The target is coenzyme PQQ synthesis protein D (PqqD) from Pseudonocardiaceae.

Target sequence: MRVRASDISARTIGDETIVLSLSTSKYFTITGVGTRLFELLAEDRSLDDLVGAITSEYEIDADTARRDIEAFLGRLRDAELLH

Starting antibody Fv, with heavy chain (HC) and light chain (LC) each numbered sequentially: VH: EVQLVESGGGLVQPGGSLRLSCAASGFTISNYFMNWVRQAPGKGLEWVGEIEDKHYSGTTHYAESVKGRFTISRDDSKNSLYLQMNSLKTEDTAVYYCARLHRPFGIEEREPDPEEPWGQGTTVTVSS VL: DIVMTQTPLSLSVTPGQPASISCKSSQSLLFSESRTSLNWVLQKPGQSPQRLIYEASNRASGVPDRFSGSGSGTDFTLKISRVEAEDVGVYYCMQGYSLITFGQGTKLEIK

All structures here, and all verdicts on whether a change helps, harms or leaves binding alone, come from computation rather than measurement.

The first mutant, HC F105V, is a far better predicted binder than the starting design. The phenylalanine, in CDR-H3, only grazes target R75, whereas valine rests against that helix residue. An arginine offers a hydrocarbon stem as well as a charged tip, and a compact branched side chain probably fits beside it more easily than a ring. This mutant becomes the running best.

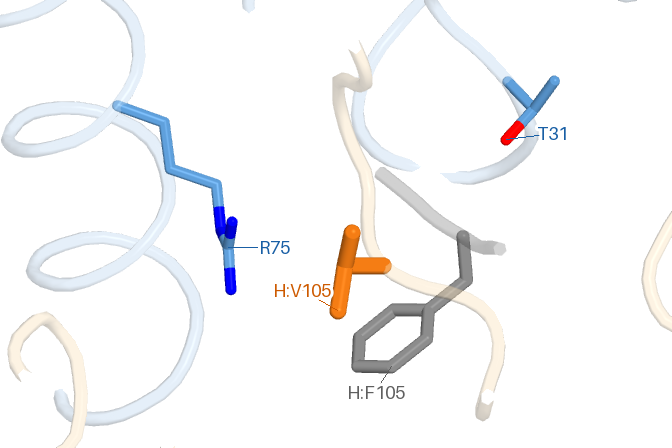
HC F105V beside target T31 and R75, with the old side chain gray, the new one orange and target residues blue. Only one of the repeated predictions is pictured each time, with dashes for its possible hydrogen bonds; only those that persist from model to model count as bonds in the text.

Combining HC D53W, Y56Q and G106V makes the modelled interaction much weaker. In CDR-H2, tryptophan replaces the salt bridge from HC D53 to target R75 with simple packing, and glutamine keeps the tyrosine's contact with target A71 but not R67. In CDR-H3, valine retains the backbone hydrogen bond to target T31 and reaches G34 and F72. Meanwhile HC H55 parts from target R75, and HC I107 from target F28. The missing charge pair is a plausible cause, though the three effects cannot be separated here.

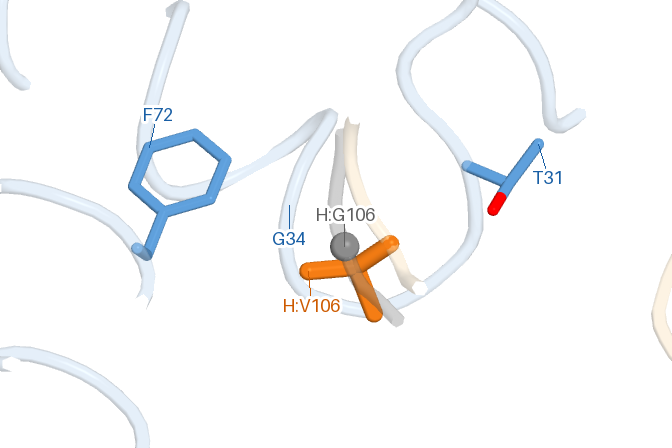
HC G106V with target T31, G34 and F72.

A mutant carrying HC H55A, HC E108D and LC R35N comes out far behind in the prediction. In the running best, HC H55 lies along target A71, G74 and R75 and hydrogen-bonds to D78. HC E108 pairs its backbone with target T29, and LC R35 forms a salt bridge with target E16. The mutant cannot be placed reliably on the target, so its contacts are unknown. Shortening side chains in three loops at once may remove too much support.

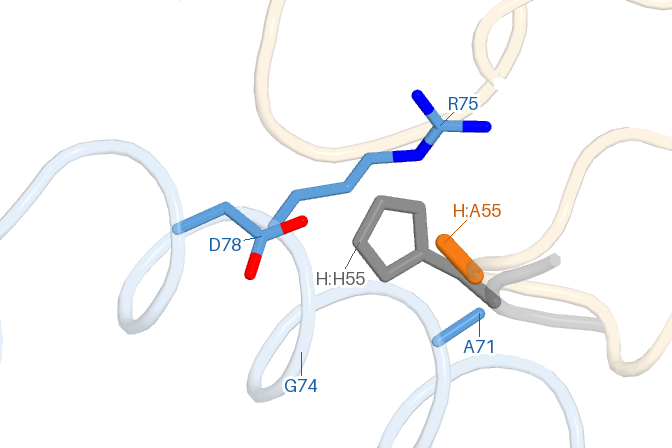
HC H55A, overlaid on the earlier design's pose, with target A71, G74, R75 and D78.

With HC N31I, HC R110I and LC E33K, predicted binding is about unchanged, and the substitutions are not kept. Isoleucine at HC 110 preserves the backbone hydrogen bond to target Y27 and extends its packing to I18, F28 and T29. Lysine at LC 33 removes a negative charge close to target D15 while keeping the backbone hydrogen bond to it. HC 31 gives up only a marginal contact with target R75. The apparent gains are either small or offset, and the contacts do not say which.

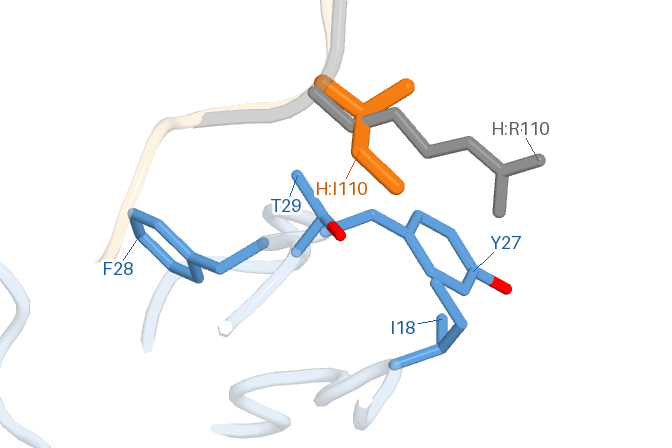
HC R110I with target I18, Y27, F28 and T29.

The modelled interaction gets much stronger when HC G106L, LC E33T and LC G96S are made together. Leucine keeps the glycine's backbone hydrogen bond to target T31 and adds a side chain that covers the nonpolar patch of target V33, G34 and F72. Threonine in CDR-L1 turns a like-charge encounter with target D15 into an extra hydrogen bond. LC 96, in CDR-L3, has no lasting contact before or after. Hydrogen bonds also appear from HC Y56 to target D68 and from LC S34 to target E16. Both nonpolar burial and relief of repulsion could contribute, and all three substitutions pass into the running best.

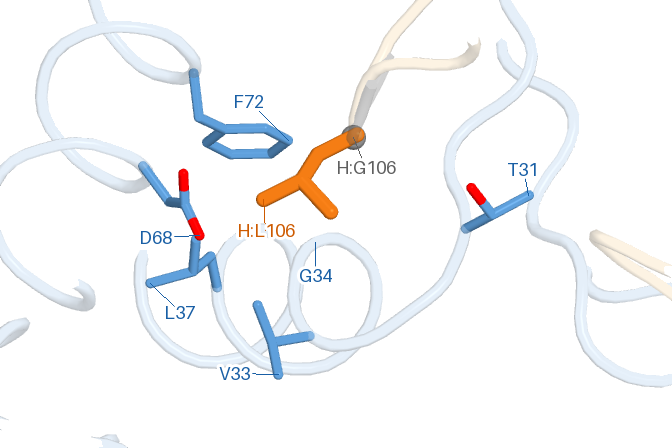
HC G106L with target T31, V33, G34, L37, D68 and F72.

HC I107D gives a far poorer predicted binder. The isoleucine sits between a target strand and helix, among F28, I30, F72, R75 and L76, and with aspartate no dependable bound arrangement emerges. A carboxylate would have to shed water to enter this largely hydrophobic pocket, a cost that the nearby arginine apparently cannot repay.

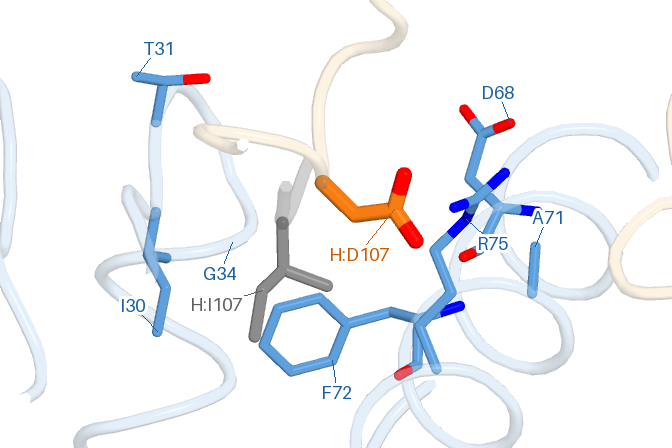
HC I107D, overlaid on the earlier design's pose, with target I30, T31, G34, D68, A71, F72 and R75.

The combination of HC L106M, HC E109L and LC S34R comes out behind in the prediction. The binder shifts, and methionine lies against target I60 and T64, its backbone bonded to D68 instead of T31. HC 109, formerly against target K26 and F28, now occupies the pocket that held HC I107, which moves to target V33 and I60. Arginine at LC 34 loses the hydrogen bond to target E16 and merely brushes D15. One reading is that a second hydrophobic residue competes for the pocket and pulls the loop out of register.

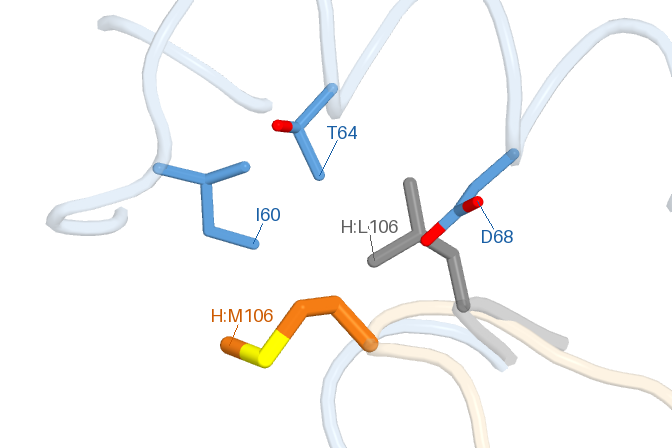
HC L106M, with the earlier binder overlaid on the new pose, near target I60, T64 and D68.

On its own, HC L106V greatly weakens the modelled interaction. Valine holds no consistent contact, so the packing against target V33, G34 and F72 disappears along with the backbone bond to T31. HC I107 also loses target F28. Hydrophobicity alone seems insufficient here: valine is shorter and branches next to the backbone, and probably cannot match the reach of leucine.

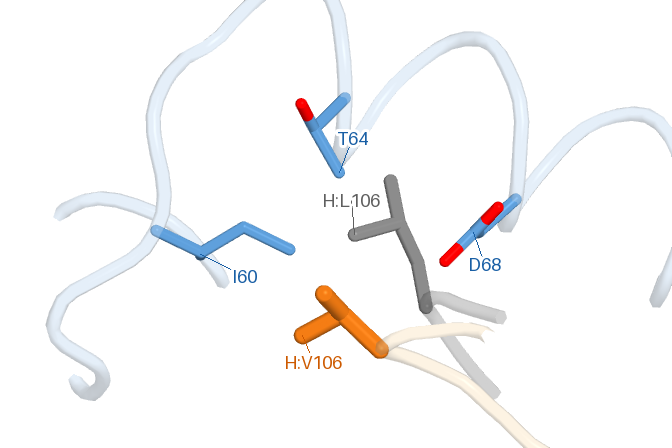
HC L106V, with the earlier binder overlaid on the new pose, near target I60, T64 and D68.

The HC I107Y mutant falls far behind the running best in the prediction. Tyrosine still touches target F72 and R75, and hydrogen-bonds to the latter, but exchanges F28, I30 and L76 for D68 and A71. As the binder moves, HC L106 loses its backbone bond to target T31. The ring appears too large for the isoleucine's seat, and a new hydrogen bond does not make up for the displacement.

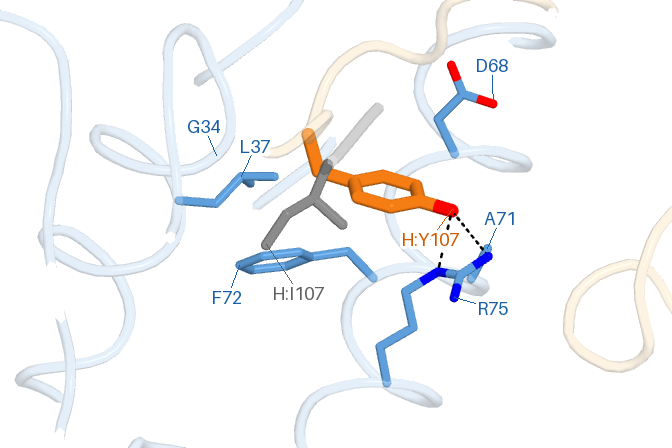
HC I107Y, with the earlier binder overlaid on the new pose, near target G34, L37, D68, A71, F72 and R75.

Together, HC D53N, H55S and E109I yield a much poorer predicted binder. Asparagine loses the salt bridge to target R75, and serine keeps only target A71 of the histidine's partners. Isoleucine at HC 109 meets target F28 and R75 rather than K26 and F28. The binder again shifts, breaking the backbone bond from HC L106 to target T31. A looser hold on the helix, a newly hydrophobic HC 109, or both could be responsible.

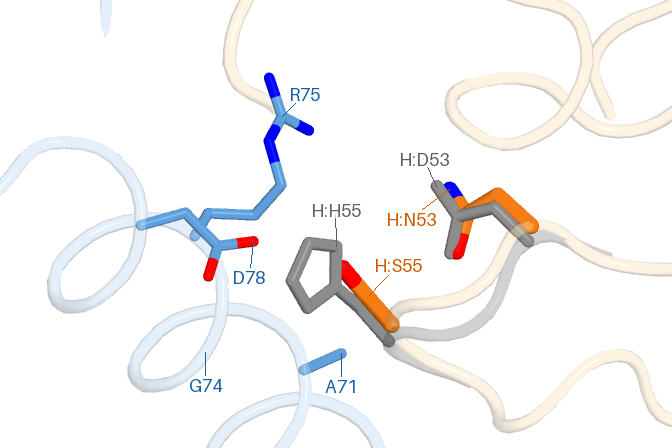
HC H55S and D53N with target A71, G74, R75 and D78.

When HC D53W is made alone, the modelled interaction becomes far weaker. Tryptophan lies against target R75 and D78 but cannot reproduce the aspartate's salt bridge. Its neighbours suffer too: HC H55 loses its contact with target R75 and its hydrogen bond to D78, and HC Y56 leaves target R67. Extra surface seems a poor exchange for the charge pair.

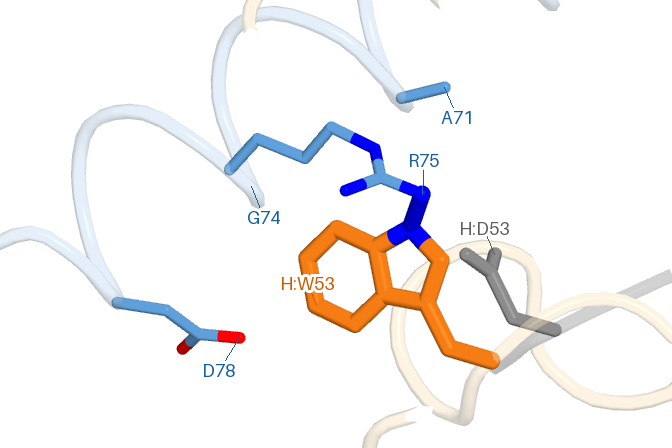
HC D53W with target A71, G74, R75 and D78.

HC D53S puts a small polar residue at the same position and comes out far behind in the prediction. Serine makes no stable contact, the salt bridge from HC E52 to target R67 is lost, and HC H55 lifts off target A71 and G74. Since both a large and a small neutral replacement fare badly, the likely requirement is the negative charge, which may also hold CDR-H2 against the helix.

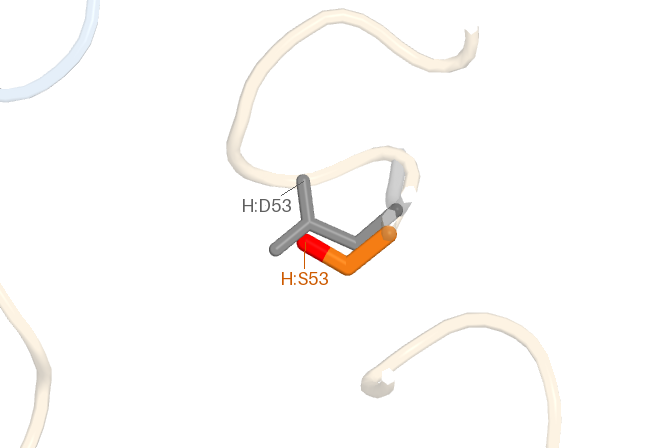
HC D53S, with the earlier binder overlaid on the new pose and no target residue near enough to draw.

The substitution HC L106R produces a poorer predicted binder. In a shifted pose, arginine leaves the leucine's patch for target I60 and T64 and hydrogen-bonds to the backbone of E59. HC D53 loses its salt bridge to target R75, and HC I107 its contact with target F28. The charged tip is probably ill suited to the nonpolar patch, and its new partners do not compensate.

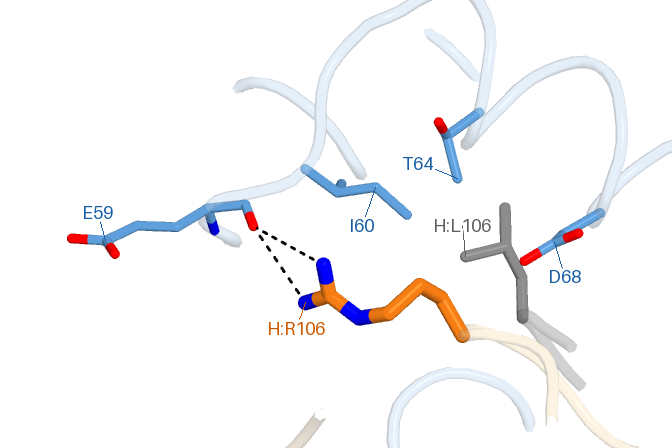
HC L106R, with the earlier binder overlaid on the new pose, near target E59, I60, T64 and D68.

LC T36S comes out ahead in the prediction and joins the running best. Neither threonine nor serine at this CDR-L1 position has a persistent contact with the target. Nearby, however, LC R35 gains a salt bridge to target E16 as LC S34 gives up its hydrogen bond to that residue. The benefit is presumably indirect, with the removal of a methyl group letting the loop present its arginine more favorably.

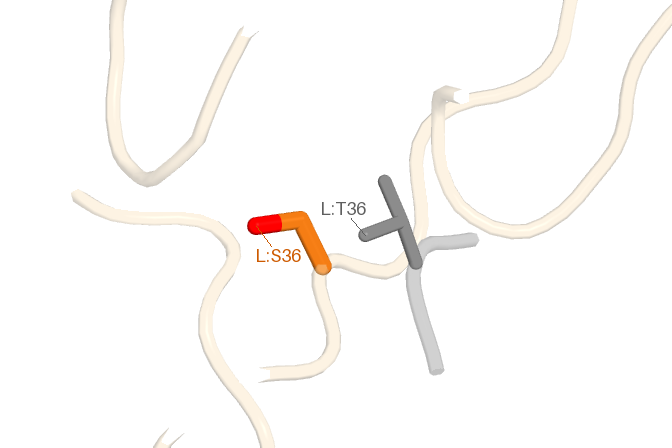
LC T36S, with no target residue near enough to draw.

HC Y56E leaves the modelled interaction about as strong as before and is not carried forward. Tyrosine lies across target R67, D68 and A71 and hydrogen-bonds to D68, whereas glutamate forms a salt bridge with target R75. HC H55 gains packing against target D78, while HC E52 loses its salt bridge to target R67. One way of holding the helix appears to be traded for another of similar value.

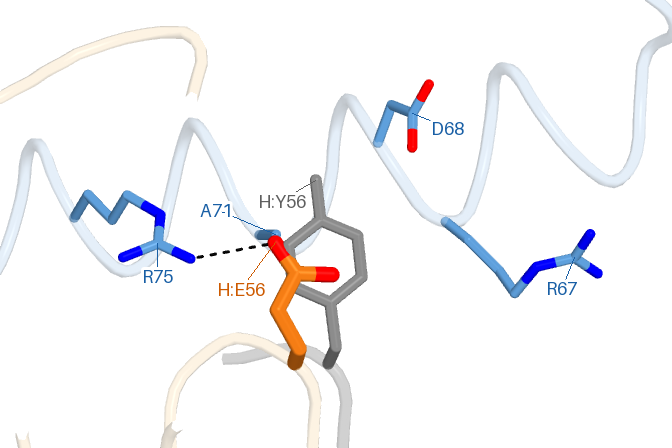
HC Y56E with target R67, D68, A71 and R75.

The HC H55W mutant is roughly level with the running best in the prediction, so histidine stays. Tryptophan preserves the contacts with target A71, G74 and R75 and the hydrogen bond to D78, against which it now also packs. However, HC K54 loses its salt bridge to target D78, and HC V105 its contact with target R75. The larger ring seems to do the same job, with its gain offset nearby.

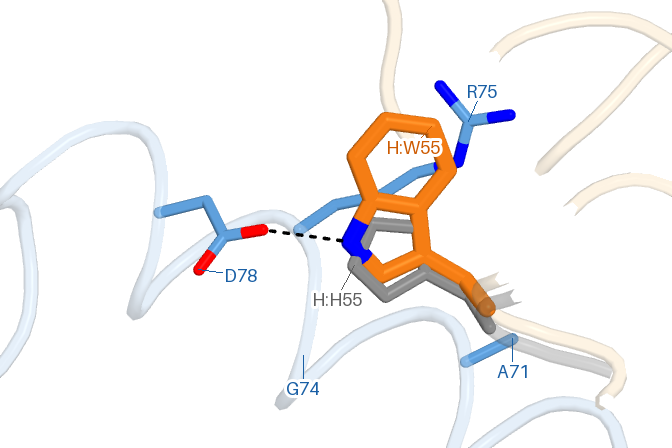
HC H55W with target A71, G74, R75 and D78.

The best design overall carries HC F105V and G106L with LC E33T, T36S and G96S. It is a far better predicted binder than the starting design, and its interface is modelled with confidence.

Final sequence: VH: EVQLVESGGGLVQPGGSLRLSCAASGFTISNYFMNWVRQAPGKGLEWVGEIEDKHYSGTTHYAESVKGRFTISRDDSKNSLYLQMNSLKTEDTAVYYCARLHRPVLIEEREPDPEEPWGQGTTVTVSS VL: DIVMTQTPLSLSVTPGQPASISCKSSQSLLFSTSRSSLNWVLQKPGQSPQRLIYEASNRASGVPDRFSGSGSGTDFTLKISRVEAEDVGVYYCMQSYSLITFGQGTKLEIK

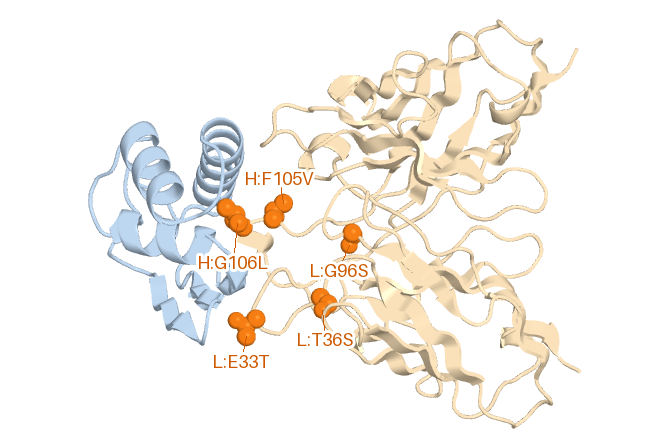
The whole final complex, with the target pale blue, the binder pale orange and the side chains that differ from the start as orange spheres.

Against PqqD, the predictions favor a CDR-H3 that pairs its backbone at HC 106, 108 and 110 with target T31, T29 and Y27, and that carries aliphatic side chains of particular sizes. These are valine at HC 105 against target R75, leucine at HC 106 over target V33, G34 and F72, and isoleucine at HC 107 in the hydrophobic pocket. Along the target helix, they favor aspartate at HC 53 for its salt bridge to R75, and a ring capable of hydrogen bonding at HC 55, while HC 56 accepts tyrosine or glutamate. Opposite the acidic target D15 and E16, the favored CDR-L1 offers threonine at LC 33 and arginine at LC 35, supported by serine at LC 36, though only the serine was tested alone.

The predictions argue against removing the charge at HC 53, placing an acid or a large ring at HC 107, and using valine or arginine at HC 106. More tentatively, since the evidence comes from combined substitutions, they also disfavor a small residue at HC 55 and a hydrophobic one at HC 109.